# Side-chain swaps in a nanobody against 8-oxo-dGTP diphosphatase

A lysine perched just after a pair of glycines is the most distinctive residue of this site on the target, an 8-oxo-dGTP diphosphatase from Acidobacteriota. The site also includes a glutamate-rich helix, hydrophobic strand residues and several loops. All structures and outcomes here come from computation rather than measurement, and real binding may differ.

Target sequence: MREEPQDRVDIALAIPYRDGRFLVARRAEGLHLAGHWEFPGGKVEPGEEPAVAARRELTEETGLIAGELEPLVVVLHDYTEAPLRFHVFVARDPGGDVSMDSTREHKWLALEELKTLPMPAANAQMLRALRWRVGGR

Starting nanobody: QVQLVESGGGLVQAEGSLRLSCLVSGDISMYYTLGWYRQAPGKQREFVARIKDTGIIKYADSVRGRFTISKDNSKKTLYLQMGSLQPEDTAVYYCRLDGAPDYWGQGTQVTVSS

Backbone model:
Amino acid sequence: MREEPQDRVDIALAIPYRDGRFLVARRAEGLHLAGHWEFPGGKVEPGEEPAVAARRELTEETGLIAGELEPLVVVLHDYTEAPLRFHVFVARDPGGDVSMDSTREHKWLALEELKTLPMPAANAQMLRALRWRVGGR
Amino acid sequence: QVQLVESGGGLVQAEGSLRLSCLVSGDISMYYTLGWYRQAPGKQREFVARIKDTGIIKYADSVRGRFTISKDNSKKTLYLQMGSLQPEDTAVYYCRLDGAPDYWGQGTQVTVSS
């Protein structure tokens, strides 16, 4: 017996990790969850694998270049318009320097600093997974 | 439940300018892309420009340097400033919200005469 999964929009996130710190960027005014902090990422395109999308979105949004991405967690979360499926990866020691729109506030923060930021609700599971990944257990 | 309404199309002479607007009504979530597409008579609909909710912009090669896409989040409006228009820019221009689900406007005619 085969179950059909609920139609979800697949989102790929690449969490840059360099020198003990993670890159986050602040959502602009006027957007849903304005002022909240988020990881680089976006929609998985038709026919595209989530890891490929995560790498593409990372470079498009930040200029950083990742090699192999480390799978972190898959998170299901429903926002107002549509149910989402987050494919979350870590981009360890990405190449290049951050090159983002000067109007986008961004920071490299340690995990404990991230926990104090306003972030979208789906990120709680991601932060727990990051603690495990980088805490060496 | 999202609706897209384009405006600003019309007839213009070559080398002229037009500004298209697309009013977005309804609730929009995260991870959306707003964009412009166009369809000339006898051709397939083609990409013109897009802007992600994060502000990342992409243009088709044929319009780079001549067209400028922008958005006003507070007015929920997408814009396309078209300059240096040529007869080959003649098409119906469509606004698109590439979210879940996908939404299209009704289109606005742009006609460029030589």

Numbering is sequential along each chain, not by an antibody scheme. At the start, the binder's CDR1 loop covers hydrophobic target residues, CDR2 forms salt bridges, and Asp98 of CDR3 pairs with that lysine, target Lys43. Each variant is made from and compared with the working design, the best design so far.

## 1. M30W

In this binder, M30W is predicted to reduce binding. Met30 of CDR1 lies against target Arg27, His32, Tyr79 and Pro120, whereas tryptophan leaves them for target Leu84. A new salt bridge from binder Asp102 to target Lys43 does not compensate. The rigid indole probably cannot fit where the flexible methionine does.

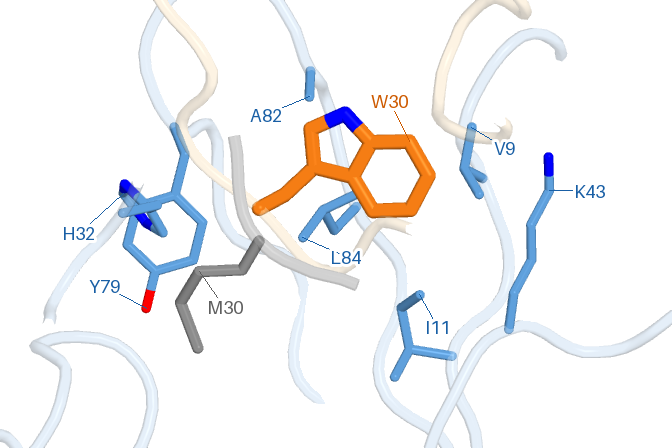
M30W near target His32, Tyr79 and Leu84, with the old side chain gray, the new one orange and target residues blue. In every panel, a dashed line is a polar contact in that particular model; a bond that most other predictions lack is treated as absent in the text.

## 2. G99A

Once G99A is made, the binder is expected to grip about as tightly as the working design. Gly99 of CDR3 has a backbone hydrogen bond to target Lys43, which alanine only grazes. Binder Tyr32 also leaves target Leu31, and binder Asp27 nears the like-charged target Glu81. These changes apparently cost little, and glycine stays.

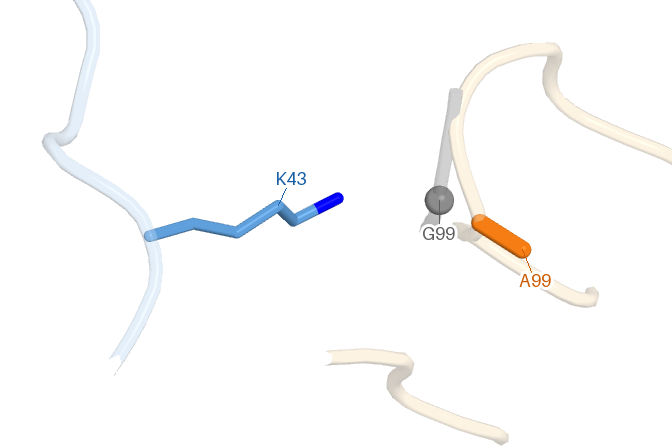
G99A beside target Lys43.

## 3. D53T

D53T is predicted to be affinity-reducing. Asp53 of CDR2 forms a salt bridge with target Arg27, while neutral threonine rests on target Leu31, which binder Tyr32 no longer touches. Binder Met30 gains a backbone hydrogen bond to target Arg27 and binder Thr54 meets target Glu61, but the lost charge pair seems to matter more.

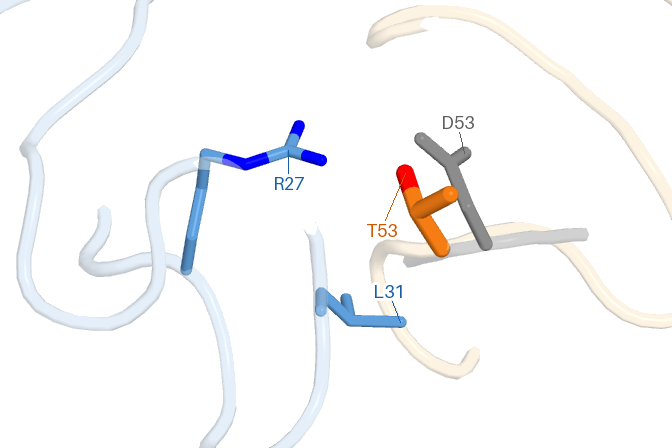
D53T with target Arg27 and Leu31.

## 4. Y103R

The modelled interface after Y103R is plausibly as stable as before. Tyr103 of CDR3 only brushes target Glu81, and arginine finds no lasting partner despite its complementary charge. Binder Ala100 gains contact with target Ala82 as binder Tyr32 loses target Leu31. The position appears peripheral, and the swap is not kept.

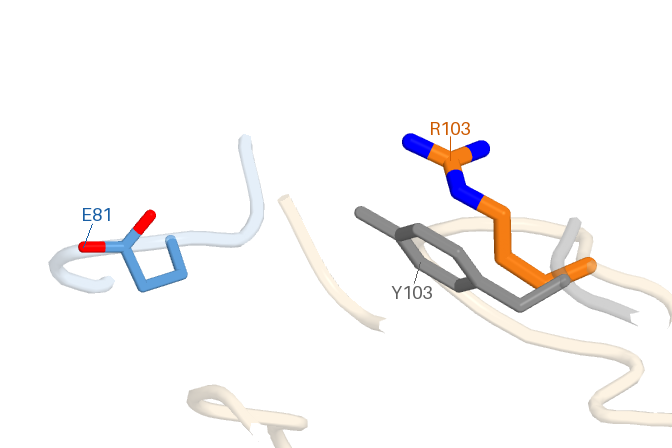
Y103R near target Glu81.

## 5. Y31P

Y31P sharply reduces predicted binding. Tyr31 of CDR1 sits on target Ile11, Leu84 and Phe86, a hydrophobic patch well suited to an aromatic ring. With proline, the binder cannot be placed reliably on the target. Losing the ring is a likely cause, and proline may also distort the loop.

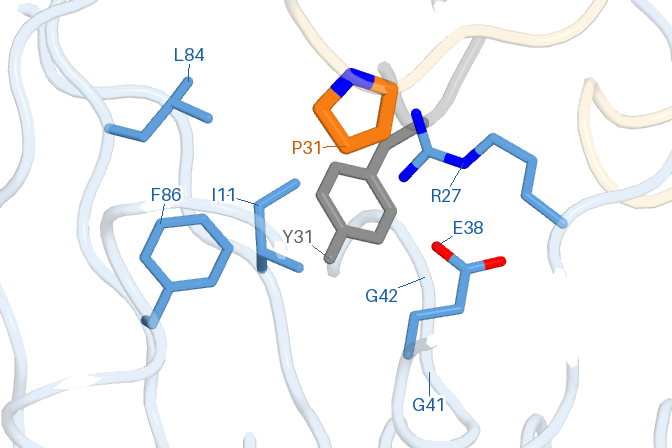
Y31P with target Ile11, Leu84 and Phe86.

## 6. Y31G

With Y31G, the binder is expected to hold the target far more loosely than the working design. Glycine offers no side chain to target Ile11, Leu84 and Phe86, and again no trustworthy binding arrangement emerges. Since flexible glycine fares like rigid proline, the missing tyrosine ring is the simplest explanation.

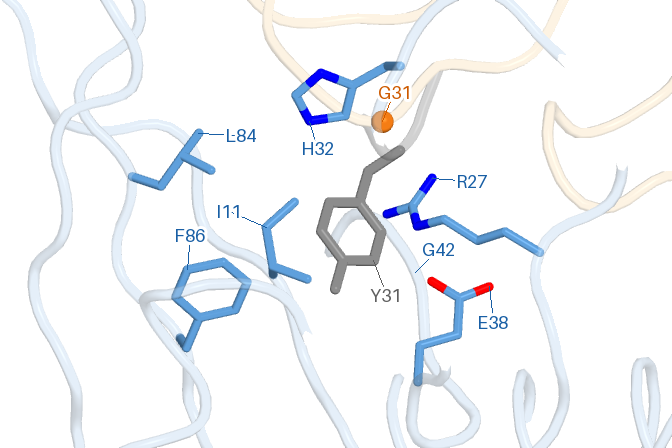
Y31G with target Ile11, Gly42, Leu84 and Phe86.

## 7. I56T

The prediction for I56T is affinity-enhancing. Ile56 of CDR2 leans on target Glu61, whereas threonine leans on target Glu60, and binder Thr54 now packs against and hydrogen-bonds to target Glu61. A smaller, polar side chain probably suits this acidic helix better and gives its neighbour room. This variant becomes the working design.

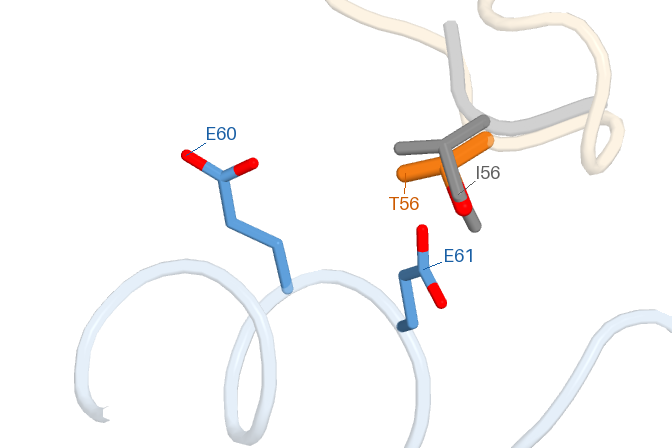
I56T beside target Glu60 and Glu61.

## 8. A100S

After A100S, the computed interface is about as stable as before. Ala100 of CDR3 touches target Val9, while serine hydrogen-bonds to target Lys43, and binder Met30 picks up target Leu33. Trading a small hydrophobic contact for a polar one appears to be an even exchange, so alanine remains.

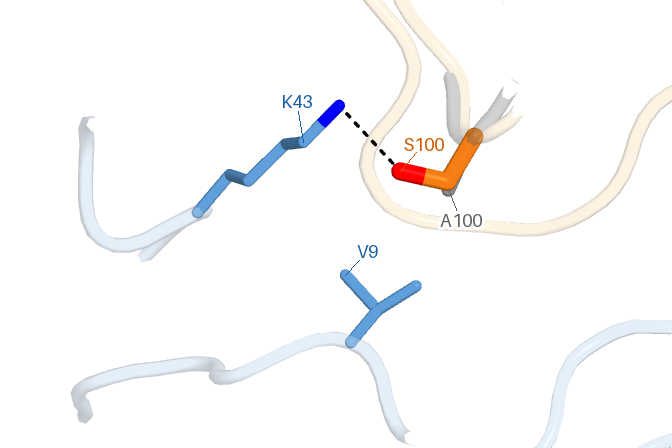
A100S with target Val9 and Lys43.

## 9. K52N

K52N is predicted to weaken binding greatly. In the working design, Lys52 of CDR2 forms salt bridges with target Glu57, Glu60 and Glu61. Asparagine is shorter and uncharged, and the variant has no dependable modelled position on the target. A long, positive side chain seems necessary opposite this glutamate cluster.

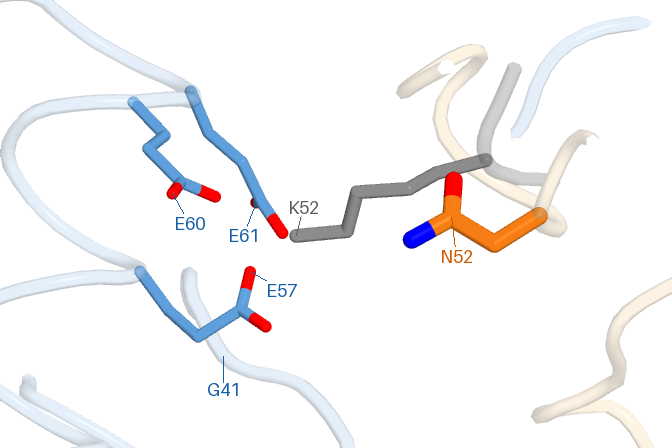
K52N facing target Glu57, Glu60 and Glu61.

## 10. T54R

Once T54R is made, the binder is expected to grip more tightly than the working design. Thr54 of CDR2 hydrogen-bonds to target Glu61 and touches target Arg104. Arginine forms salt bridges with target Glu38 and Glu61 and hydrogen bonds to the backbone of target Phe39 and Gly41. Binder Tyr31 also gains target Gly42, and binder Thr56 gains target Glu61.

The guanidinium group suits this oxygen-rich pocket, apparently enough to outweigh the nearby positive charges of target Arg27 and Arg104. The swap joins I56T in the working design.

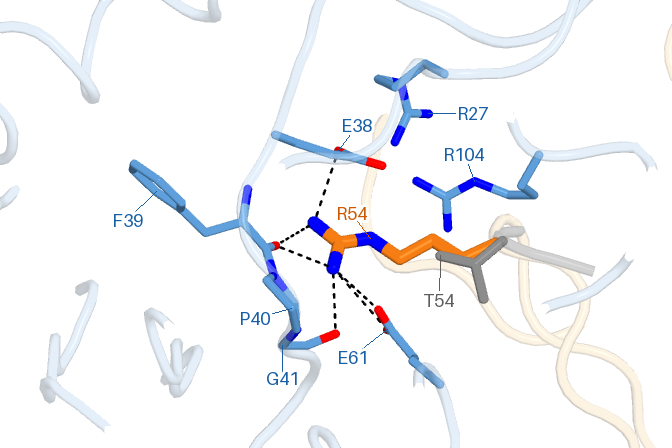
T54R among target Arg27, Glu38, Phe39, Gly41, Glu61 and Arg104.

## 11. Y32W

Y32W is computed to be affinity-enhancing. At this CDR1 position, tyrosine and tryptophan both rest on target Leu31, so the contacts alone do not explain the gain. The broader indole may cover the leucine more fully. Trp32 is carried forward with Arg54 and Thr56 in the working design.

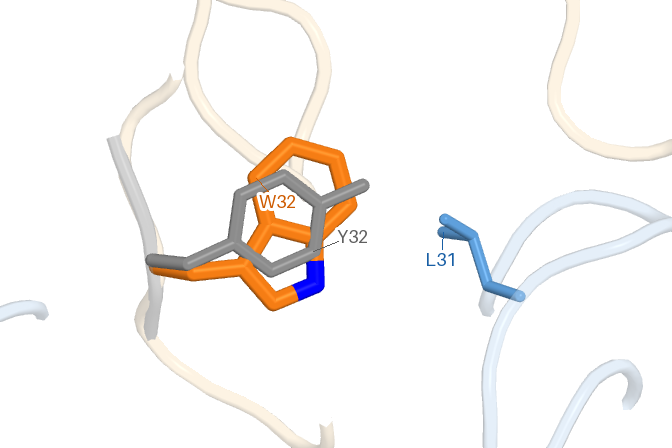
Y32W against target Leu31.

## 12. Y31L

The interface after Y31L is predicted to be much less stable. Binder Tyr31 now spans target Ile11, Gly42, Leu84 and Phe86, but leucine keeps only Ile11. Binder Met30 loses target Arg27, and backbone hydrogen bonds disappear between binder Arg54 and target Arg104 and between binder Asp98 and target Lys43. Hydrophobicity alone seems insufficient without the ring's reach and flat shape.

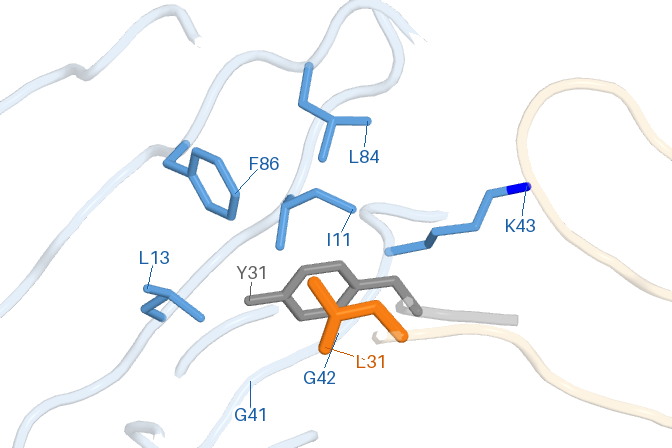
Y31L with target Ile11, Gly42, Leu84 and Phe86.

## 13. A100I

In this binder, A100I leaves predicted binding essentially unchanged. Binder Ala100 now only skims target Val9, Lys43, Glu81 and Ala82. Isoleucine settles against target Val9 and Ala82, but binder Met30 loses target Tyr79. The extra bulk fits without evident benefit and is not kept.

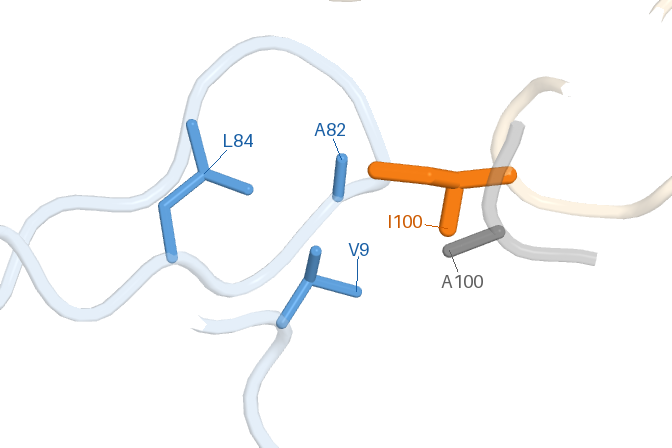
A100I beside target Val9 and Ala82.

## 14. G99S

With G99S, the expected grip is about that of the working design. Binder Gly99 is by now in marginal contact with target Lys43, and serine has no consistent partner, although binder Tyr31 gains a backbone hydrogen bond to that lysine. As with alanine, a small side chain seems tolerated but unhelpful, and glycine stays.

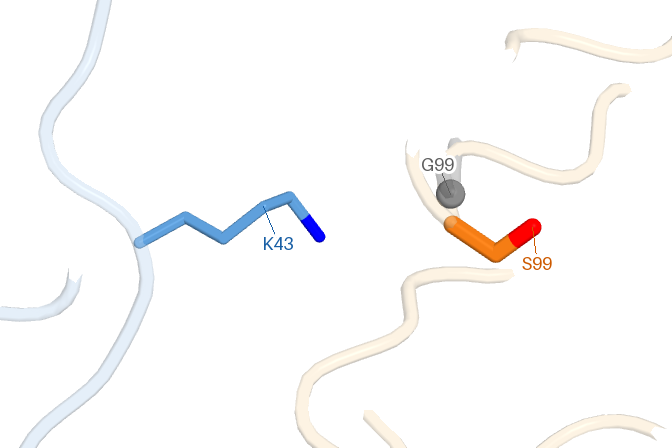
G99S near target Lys43.

## 15. R54Y

R54Y is predicted to be strongly affinity-reducing. Tyrosine hydrogen-bonds to target Glu38 and packs against target Glu38, Glu61 and Arg104, but it lacks arginine's salt bridges and its bonds to the backbone of target Phe39 and Gly41. Binder Tyr31 also loses target Gly42, and binder Asp98 loses its backbone bond to target Lys43. Filling the pocket is apparently no substitute for matching its charge and hydrogen-bond acceptors.

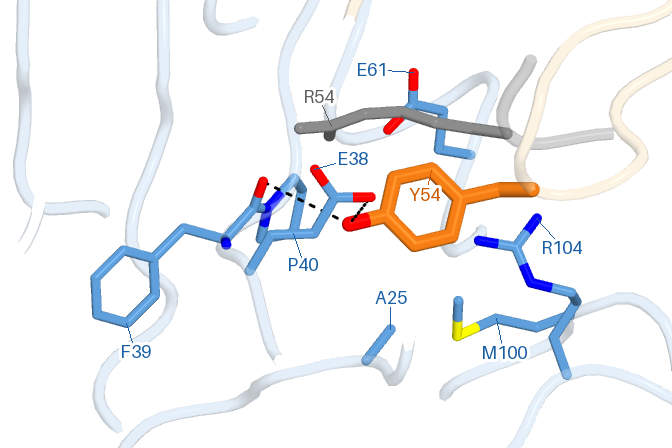
R54Y among target Glu38, Phe39, Glu61 and Arg104.

## 16. A100N

The modelled interface after A100N is plausibly just as stable. Asparagine, like the alanine it replaces, makes only glancing contact with target Val9, while binder Arg54 adds packing against target Gly41. Serine, isoleucine and asparagine all leave the prediction similar, which suggests that this position contributes little. Alanine is retained.

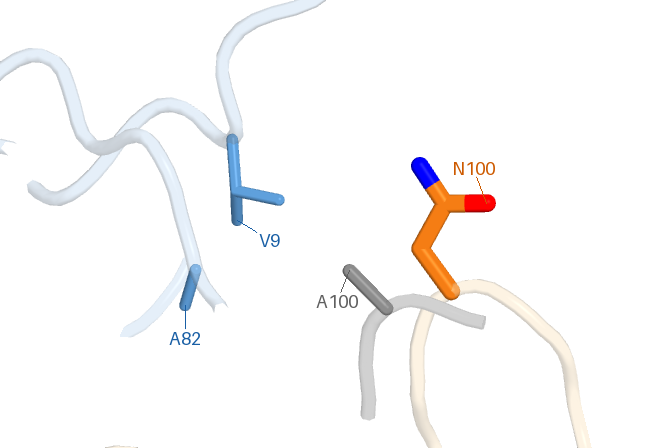
A100N near target Val9 and Ala82.

## 17. Y31N

Y31N greatly reduces predicted binding. Asparagine abandons the patch around target Ile11, Leu84 and Phe86 for target Leu31 and His32, hydrogen-bonding to the histidine's backbone, and the binder shifts on the target. Binder Met30 and Asp53 lose target Arg27, binder Trp32 loses target Leu31, and binder Asp53 approaches the like-charged target Glu38. A salt bridge from binder Asp102 to target Lys43 does not offset this. The tyrosine ring appears to hold the whole binder in register.

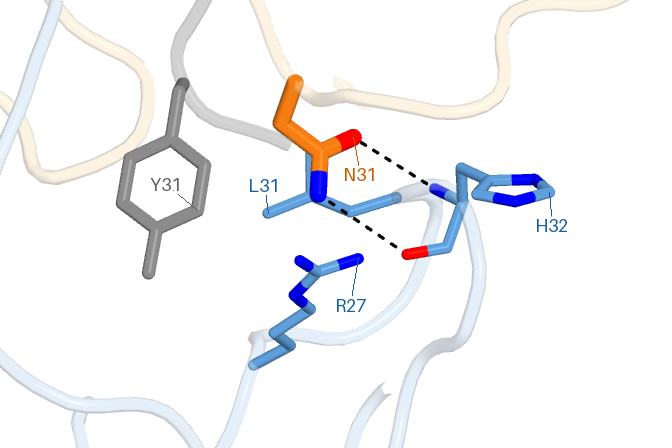
Y31N with target Arg27, Leu31 and His32, the old binder laid onto the new pose.

## 18. M30P

Once M30P is made, the binder is expected to grip far more loosely than the working design. Binder Met30 lies against target Arg27 and Tyr79, and proline keeps only Arg27. Binder Trp32, Thr56 and Asn73 also lose their packing on target Leu31, Glu61 and Gly30, respectively. Like tryptophan, proline probably lacks methionine's adaptable reach, and it may strain CDR1 as well.

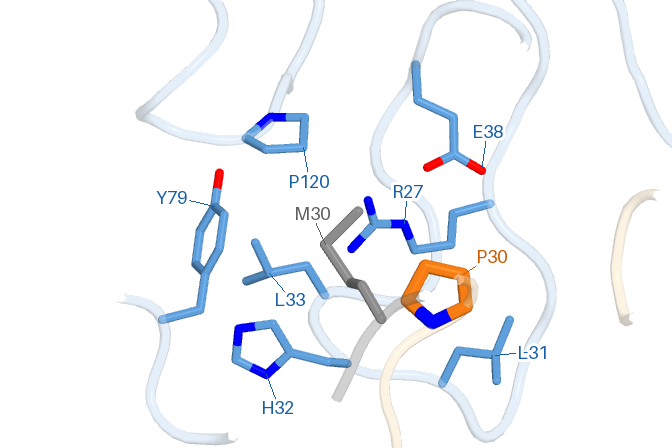
M30P with target Arg27, Leu31 and Tyr79.

## The final design

The best design overall is variant 11, which combines I56T, T54R and Y32W. It is predicted to bind far better than the starting nanobody, and its interface is modelled with confidence.

Final sequence: QVQLVESGGGLVQAEGSLRLSCLVSGDISMYWTLGWYRQAPGKQREFVARIKDRGTIKYADSVRGRFTISKDNSKKTLYLQMGSLQPEDTAVYYCRLDGAPDYWGQGTQVTVSS

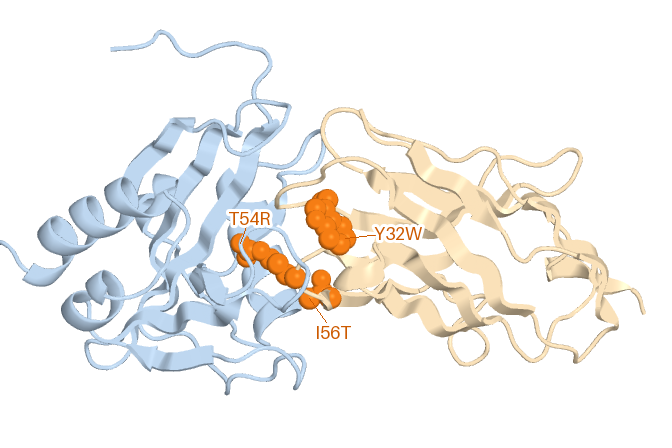
The final complex, with the target pale blue, the binder pale orange and side chains that differ from the start as orange spheres.

## What this target wants from a binder

In CDR1, the predictions favor tyrosine at position 31 over the target's Ile11, Leu84 and Phe86 patch, flexible methionine at 30 against target Arg27 and Tyr79, and tryptophan at 32 on target Leu31.

In CDR2, they favor matched charges: lysine at 52 for the target's glutamate helix, aspartate at 53 for target Arg27, and arginine at 54 for target Glu38, Glu61 and the neighbouring backbone. Small, polar threonine is preferred to isoleucine at 56.

The final model also pairs binder Arg50 with target Glu60, binder Asp98 with target Lys43, and framework Asn73 with the target loop from Glu29 to Leu31, though no variant tests these positions. Binder positions 99, 100 and 103 tolerate the swaps tried but gain nothing from them. The predictions argue against removing the ring at 31, placing proline or tryptophan at 30, and neutralizing the charges at 52, 53 or 54.